# Reading an interface one replacement at a time: a nanobody against an MqsR family toxin

Our target is a type II toxin-antitoxin system MqsR family toxin from Bacillales, and our binder is a nanobody. Numbering runs sequentially along each chain.

The target sequence: MSLSLQQQLLEFVKKDQVKKFLDRLRKLDVTFTFDREDESRNRDTMTKLGLMETKEVYDIIRILEYTDYSSGPEENTSPYAPKFFKDGEVWKFGKVVKGLVELEVYIKVCFKEHKGKGYTACISFHEPHSKINYPLK

The starting nanobody: QVQLQESGGGLVQAGGSLRLSCVASGRISSTSIMVWFRQAPGKERKFVAAIFPGGSTFAESVKGRFTISRDNAKNTVHLQMNSLKPEDTAVYYCHSHDNSTGDDYWGKGTQVTVSS

Predicted structure:
């Protein structure tokens, strides 16, 4: 099997995985909890965009498309992750968000299923420090 | 370095069932994608099924007949093959892809032969 064929098959599987994850965020009783761990950076980005409440950030996360995918899922190893999410998974996305200005935003979420319910914490919602890669775009 | 070993192949009559297992020699990340491929004689290796956190994906030719499951505690993935057809005859390969490291691991394959 050629490397190109293997890469194409892995992209197909990753695309399906990302679509299913995003469907769960939209369709399950998912409770969003905005994590204040990286608060100043997240707040600066929210201010530039004119987003007043964390609900507006969560609404943006709910409309992510598979083409916004950057990396993951990865096991959560962050020392800054909320305790509840230590055994969860980490997903990274990028999205051009239109508010008072238009910004490319780096988005990092923790996700965990607990007792049949999905939970998420947004750790990062800020302008990127380095180029965001979009392997499914 | 992780090594994958498939088992459970053999000869079965059409309409029968087989259960393939893939055991890893070490810990596989719970976020890894585990994939089954198959290769018929003289043909290219083809996707059969994958399992990952939150779901599974199947090739159209096996949907409804095959199921896939994973036991992270035992580092094992299973492929349950029901309603087998002669067209399912192939060597079946287990593959692991680690999202964090990009590492790929392959098993050596197990032969499945479905007689008419």
């Amino acid at each position: 099997m050629s490397l190109s064929l293997q890469q194409q098959l892995l992209e197909f599987v990753k695309k399906d995985q990302v679509k299913k994850f995003l469907d769960r965020l939209r369709k399950l009783d998912v409770t969003f909890t905005f994590d204040r761990e990286d608060e100043s950076r997240n707040r600066d980005t929210m201010t530039k965009l004119g987003l007043m409440e964390t609900k507006e950030v969560y609404d943006i996360i709910r409309i992510l498309e598979y083409t916004d995918y950057s990396s993951g899922p990865e096991e959560n190893t962050s020392p800054y992750a909320p305790k509840f999410f230590k055994d969860g998974e980490v997903w990274k996305f990028g999205k051009v968000v239109k508010g008072l200005v238009e910004l490319e935003v780096y988005i990092k979420v923790c996700f965990k299923e607990h007792k049949g319910k999905g939970y998420t914490a947004c750790i990062s919602f800020h302008e990127p420090h380095s180029k965001i890669n979009y392997p499914l775009k | 370095q992780v090594q994958l070993q498939e088992s459970g192949g053999g000869l079965v009559q059409a309409g029968g069932s087989l259960r393939l297992s893939c055991v890893a020699s070490g810990r596989i990340s719970s976020t890894s994608i585990m994939v089954w491929f198959r290769q018929a004689p003289g043909k290219e290796r083809k996707f059969v099924a994958a399992i990952f956190p939150g779901g599974s994906t199947f090739a159209e030719s096996v949907k409804g007949r095959f199921t896939i499951s994973r036991d992270n505690a035992k580092n094992t993935v299973h492929l349950q093959m029901n309603s087998l057809k002669p067209e399912d005859t192939a060597v079946y390969y287990c593959h692991s892809h680690d999202n964090s490291t990009g590492d790929d691991y392959w098993g050596k394959g197990t032969q499945v032969t479905v007689s008419s």

Nobody has measured binding for anything shown here; the structures and the outcomes alike are computed predictions.

## 1. N99S and S100R

We begin in CDR3, with the starting design as the incumbent. The binder's Asn99 packs against target Gly72, and its side chain hydrogen-bonds to the backbone of target Pro73. Next door, Ser100 only grazes target Glu74. The replacements are N99S and S100R.

Under this pair, the predicted affinity moves sharply downward, and the incumbent stays. The model no longer settles on a reliable placement, so there are no new contacts to read. An arginine near Glu74 sounds favorable on charge alone, so the contacts leave this result unexplained.

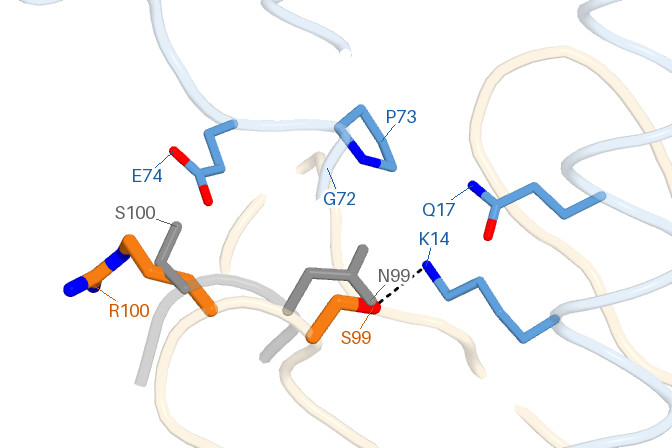
N99S and S100R in close-up, with the old side chains gray, the new ones orange, and target residues Lys14, Gln17, Gly72, Pro73 and Glu74 blue. Dashes in these pictures mark polar contacts in a single prediction; some don't hold up in repeat predictions, and the text doesn't count them.

## 2. P53A and H97S

Now one replacement in CDR2 and one in CDR3. Binder Pro53 lightly brushes target Gln17, Pro73 and Glu89, while His97 packs on target Leu10. We try P53A with H97S.

Relative to the incumbent, the predicted affinity is neither raised nor lowered to any real degree, and neither replacement is kept. Ala53 still brushes Gln17 and Glu89, and Ser97 holds no lasting contact. Elsewhere, binder Thr31 loses its hydrogen bond to the Pro73 backbone, while Ile33, Phe37 and Glu44 gain packing. Those gains may offset the losses.

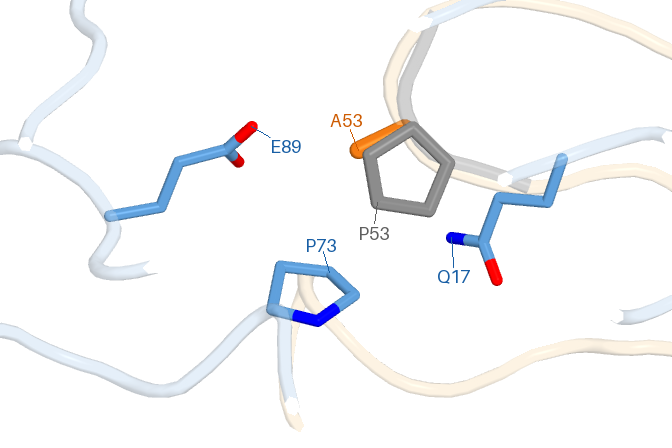
P53A in close-up, with target residues Gln17, Pro73 and Glu89.

## 3. F52N and S56K

Staying in CDR2, binder Phe52 lies against target Val13, Gln17 and Lys20. Ser56 uses its backbone to hydrogen-bond to Lys20. The replacements are F52N and S56K.

We score the candidate, and the predicted verdict is detrimental, plainly though not drastically. The incumbent stays. Asn52 hydrogen-bonds to Gln17 and packs on Gln17 and Pro73, but no longer on Val13. Lys56 keeps the backbone bond to Lys20. A likely reason is that a small polar side chain poorly replaces a large aromatic one beside Val13.

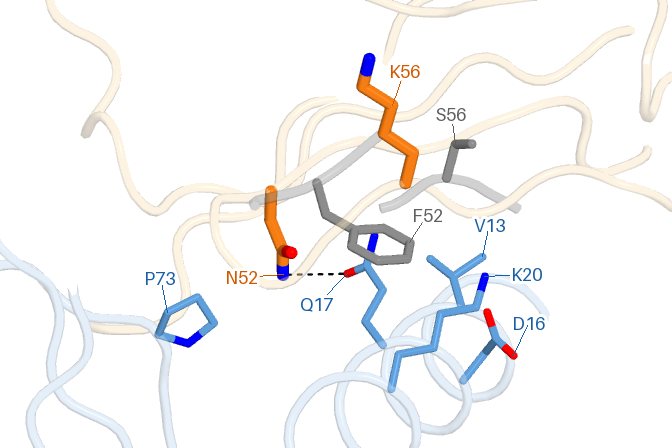
F52N and S56K in close-up, with target residues Val13, Asp16, Gln17, Lys20 and Pro73.

## 4. S30H, I33D and T57K

Three replacements this time. In CDR1, binder Ser30 makes a backbone hydrogen bond to target Glu75, and Ile33 packs on target Val13. In CDR2, Thr57 packs on target Phe12 and Asp16 and hydrogen-bonds to Asp16. The candidate carries S30H, I33D and T57K.

For the log: set against the incumbent, this one is predicted to be far worse, and it is dropped. No trustworthy pose emerges. Asp33 is a reasonable suspect, since it would bring a negative charge to a spot where Ile33 meets greasy Val13, but the three changes are not separated.

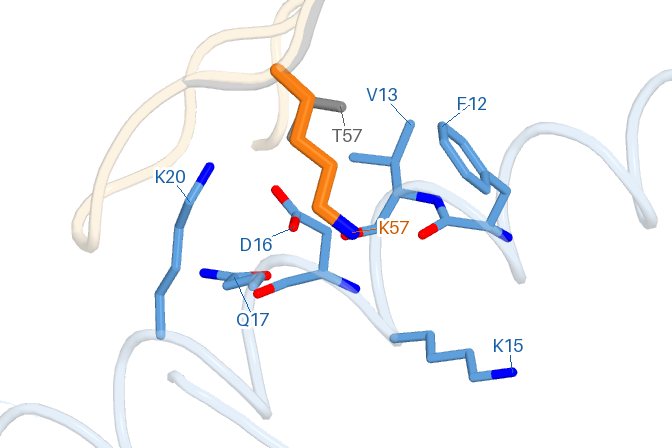
T57K in close-up, the variant laid onto the earlier design's pose, with target residues Phe12, Val13, Lys15, Asp16, Gln17 and Lys20.

## 5. S29G, S30L and G54N

Back to CDR1, where binder Ser29 hydrogen-bonds to target Glu75 and Ser30 reaches the same residue through its backbone. Over in CDR2, Gly54 just touches target Arg24. We make S29G, S30L and G54N together.

Predicted binding deteriorates badly versus the incumbent, which remains in place. Again the model cannot place the complex with confidence. Glycine has no side chain with which to replace serine's bond to Glu75, and that may contribute; the trial cannot say how much.

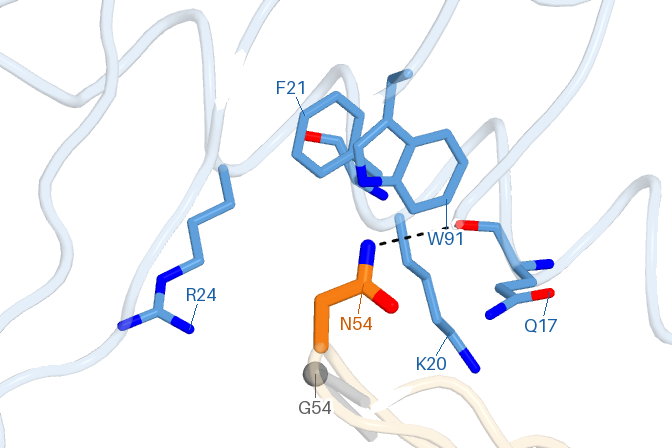
G54N in close-up, with target residues Gln17, Lys20, Phe21, Arg24 and Trp91.

## 6. H97E and N99M

We return to CDR3. In the incumbent, still the starting design, His97 packs on target Leu10, while Asn99 packs on Gly72 and bonds to the Pro73 backbone. The replacements are H97E and N99M.

Binding with this pair worsens greatly, by prediction, and the incumbent survives. The interface has no dependable modelled position. Methionine cannot supply the hydrogen bond that asparagine's side chain makes, which is one plausible cost; a charged Glu97 near Leu10 may be another.

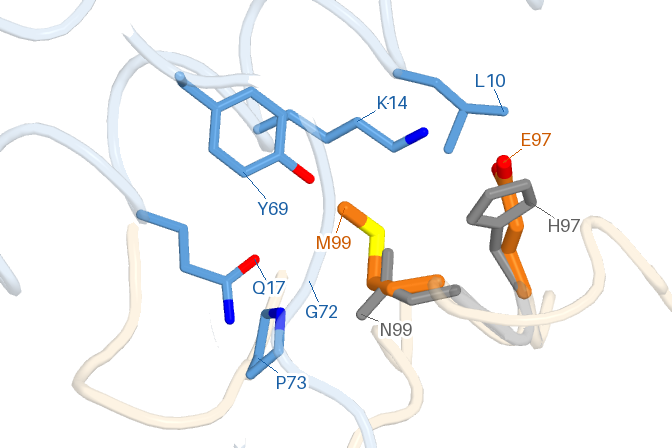
H97E and N99M in close-up, the variant laid onto the earlier design's pose, with target residues Leu10, Lys14, Gln17, Tyr69, Gly72 and Pro73.

## 7. R27K, I33R and F52L

Binder Arg27, in CDR1, forms a salt bridge with target Glu75. Ile33 packs on Val13, and Phe52 in CDR2 covers Val13, Gln17 and Lys20. The candidate combines R27K, I33R and F52L.

Under these three, the predicted affinity moves a long way downward, and none is carried forward. The pose is too uncertain to yield contacts. Arg33 would put a positive charge where the incumbent has a hydrophobic contact, so it is a likely contributor, though not an isolated one.

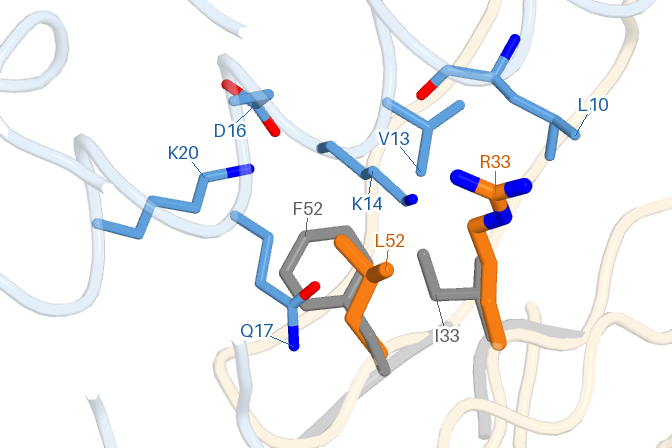
I33R and F52L in close-up, the variant laid onto the earlier design's pose, with target residues Leu10, Val13, Lys14, Asp16, Gln17 and Lys20.

## 8. R27K and I33M

Consider the same two CDR1 positions without the change at Phe52. Arg27 still starts from its salt bridge with Glu75, and Ile33 from its packing on Val13. The replacements are R27K and I33M.

Relative to the incumbent, the predicted affinity is raised, so Lys27 and Met33 are both carried forward. Lys27 finds no stable partner, but Met33 still packs on Val13. Binder Val35 now meets target Leu9, and Phe37 and Arg45 shift from Met1 to Leu5. Keeping position 33 uncharged and hydrophobic probably helps preserve the fit.

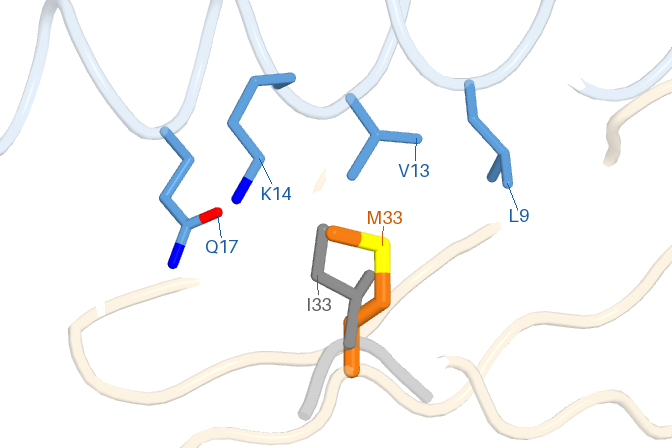
I33M in close-up, with target residues Leu9, Val13, Lys14 and Gln17.

## 9. K27R, P53N and N99S

In the new incumbent, binder Lys27 is idle and Pro53 brushes Gln17 and Glu89. Asn99 hydrogen-bonds to target Lys14 and to the Pro73 backbone. We try K27R, P53N and N99S.

We score the trio, and the predicted verdict is beneficial; all three become part of the incumbent. Arg27 recovers the salt bridge with Glu75, and Asn53 hydrogen-bonds to target Glu89. Ser99 only skims Lys14, Gly72 and Pro73. The two new polar contacts probably outweigh what Asn99 gave up, but the credit cannot be divided.

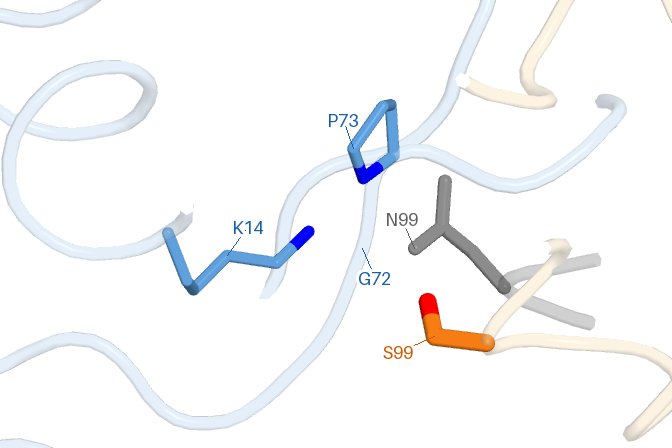
N99S in close-up, with target residues Lys14, Gly72 and Pro73.

## 10. T57R and H97F

Binder Thr57 now packs on Val13 and Asp16 and hydrogen-bonds to Asp16. His97 packs on target Leu9. The replacements are T57R and H97F.

The log entry reads: predicted far worse than the incumbent, which stays. No firm pose is found. Arginine's charge should suit Asp16, so charge does not explain the drop; the larger side chains may simply fit poorly.

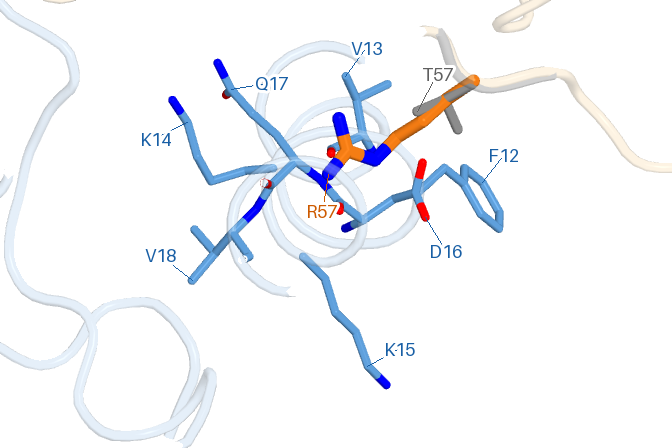
T57R in close-up, the variant laid onto the earlier design's pose, with target residues Phe12, Val13, Lys14, Lys15, Asp16, Gln17 and Val18.

## 11. A50V and T57H

Thr57 is up again, with the same contacts, alongside its CDR2 neighbor Ala50, which packs on target Val13. The candidate has A50V and T57H.

Predicted binding deteriorates heavily versus the incumbent, and both replacements are discarded. The modelled arrangement is not reliable enough to interpret. Both new side chains are bulkier than the old, so crowding is a fair guess, with no way to tell which matters more.

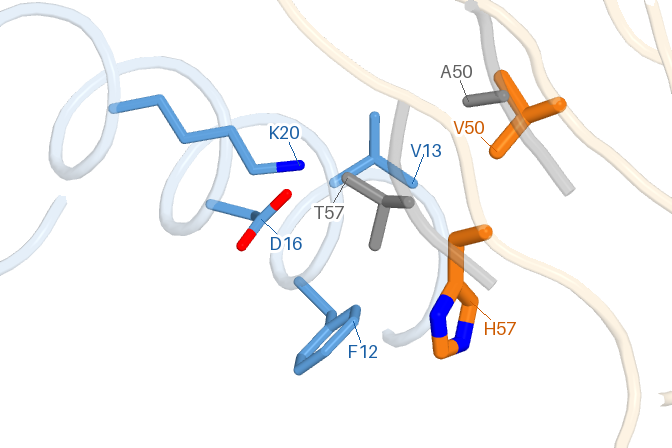
A50V and T57H in close-up, with target residues Phe12, Val13, Asp16 and Lys20.

## 12. F52Y and S100D

Binder Phe52 packs on Val13, Gln17 and Lys20, and Ser100 in CDR3 packs on target Glu74. We make F52Y and S100D.

Binding with this pair worsens greatly in the prediction, and the incumbent holds its place. Here we do have contacts. Tyr52 stays on Val13 and Gln17 and gains a hydrogen bond to Asp16, but loses Lys20. Asp100 sits close to Glu74, and two negative charges side by side are a likely penalty.

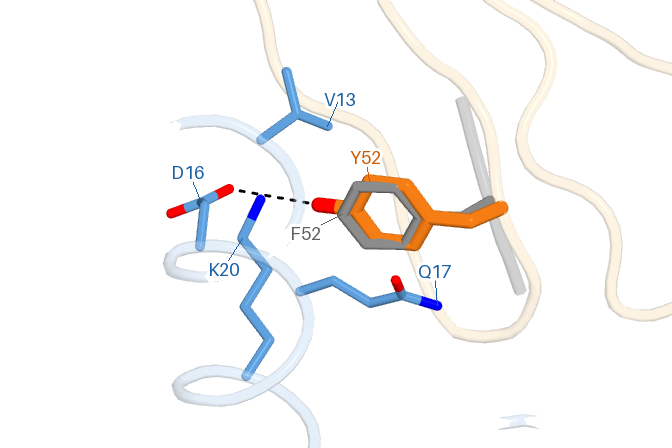
F52Y in close-up, with target residues Val13, Asp16, Gln17 and Lys20.

## 13. S30I and D104E

Binder Ser30 now only skims Glu75, and Asp104 in CDR3 skims target Met1. The replacements are S30I and D104E.

Under them, the predicted affinity moves far downward, and the incumbent remains. Glu104 gains a hydrogen bond to target Gln6, while Ile30 makes no durable contact. Arg27 loses its salt bridge with Glu75, and Thr31 stops packing there. Weaker polar contact around Glu75 may contribute, but the Lys27 candidate improved without that salt bridge, so its loss alone is not a full explanation.

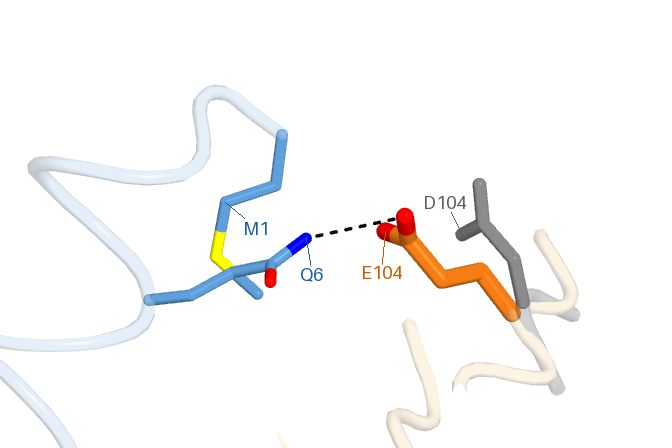
D104E in close-up, the old binder laid onto the new pose, with target residues Met1 and Gln6.

## 14. M33I and H95I

Consider binder Met33, packed on Val13, and His95 in CDR3, packed on Met1. We replace both with isoleucine: M33I and H95I.

Relative to the incumbent, the predicted affinity is raised, and both replacements are carried forward. Ile33 packs on Val13 and Gln17. Ile95 has no steady target contact, so its part in the gain is unclear. Phe37 adds packing on Gln8 and Ser99 on Pro73, while Thr57 lets go of Val13.

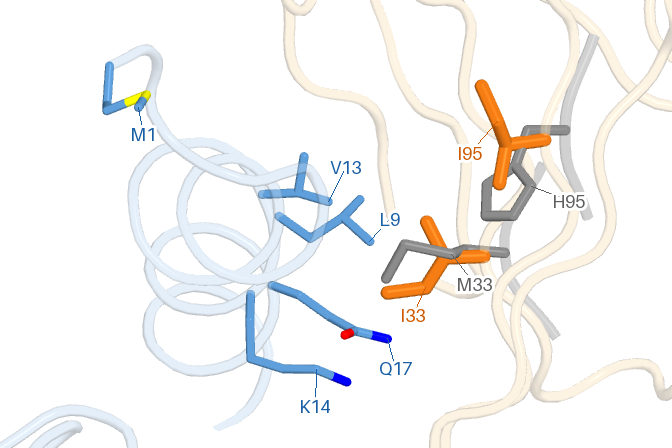
M33I and H95I in close-up, with target residues Met1, Leu9, Val13, Lys14 and Gln17.

## 15. V35A and S99V

Binder Val35, in CDR1, packs on Leu9. Ser99 hydrogen-bonds to Lys14 and packs on Pro73. The candidate carries V35A and S99V.

We score it, and the predicted verdict is strongly detrimental; the incumbent stands. No convincing pose remains. Alanine offers less hydrophobic surface to Leu9, and valine cannot replace serine's hydrogen bond to Lys14. Either loss could matter.

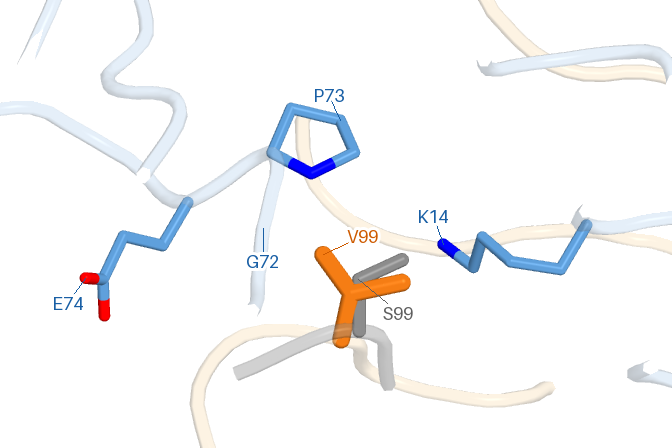
S99V in close-up, the variant laid onto the earlier design's pose, with target residues Lys14, Gly72, Pro73 and Glu74.

## The design we finish with

The best design is the incumbent from the fourteenth trial, predicted to be far better than the start. Positions 27 and 33 have returned to their original residues, so the net changes are P53N, H95I and N99S.

The final nanobody: QVQLQESGGGLVQAGGSLRLSCVASGRISSTSIMVWFRQAPGKERKFVAAIFNGGSTFAESVKGRFTISRDNAKNTVHLQMNSLKPEDTAVYYCISHDSSTGDDYWGKGTQVTVSS

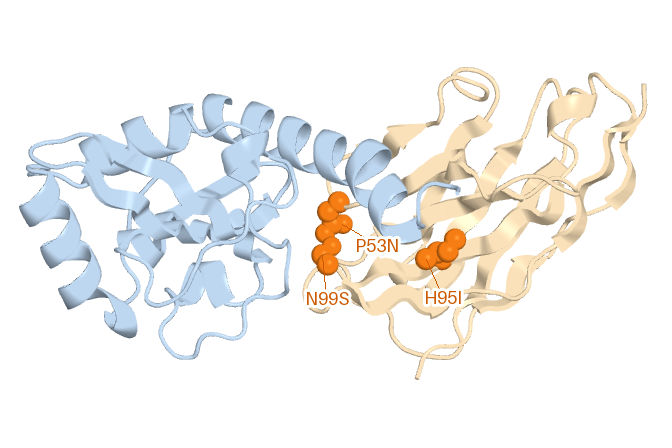
The whole final complex, with the target pale blue, the binder pale orange, and the side chains that differ from the start shown as orange spheres.

## What this target wants from a binder

The predictions favor a hydrophobic center against the target helix carrying Leu9 and Val13. Position 33 wants an uncharged, hydrophobic side chain: isoleucine and methionine both appear in improved designs, whereas aspartate and arginine appear only in failed combinations. Phe52 is the best choice seen at its position; asparagine, leucine and tyrosine all arrive in losing candidates, each with company. Val35 and the small Ala50 also look worth keeping.

Around that center, polar contacts help. Arg27 can pair with Glu75, though lysine is tolerated in one improved design. Ser29 also bonds to Glu75, and Asn53 reaches Glu89. Thr57 suits Asp16, while lysine, arginine and histidine there all belong to failed combinations.

In CDR3, position 99 favors a small polar residue, asparagine or serine, over methionine or valine. Keep Ser100 small and neutral: aspartate meets Glu74's like charge, and arginine fares no better in its pairing. His97 is a sensible default; serine looks roughly neutral in its pair, while glutamate and phenylalanine occur in large losses. Ile95 comes with a gain that its contacts do not explain.

Above all, avoid charge in the hydrophobic center, extra bulk at positions 50 and 57, and added negative charge beside Glu74. Most of these lessons come from combined replacements, so treat them as leads to test one at a time.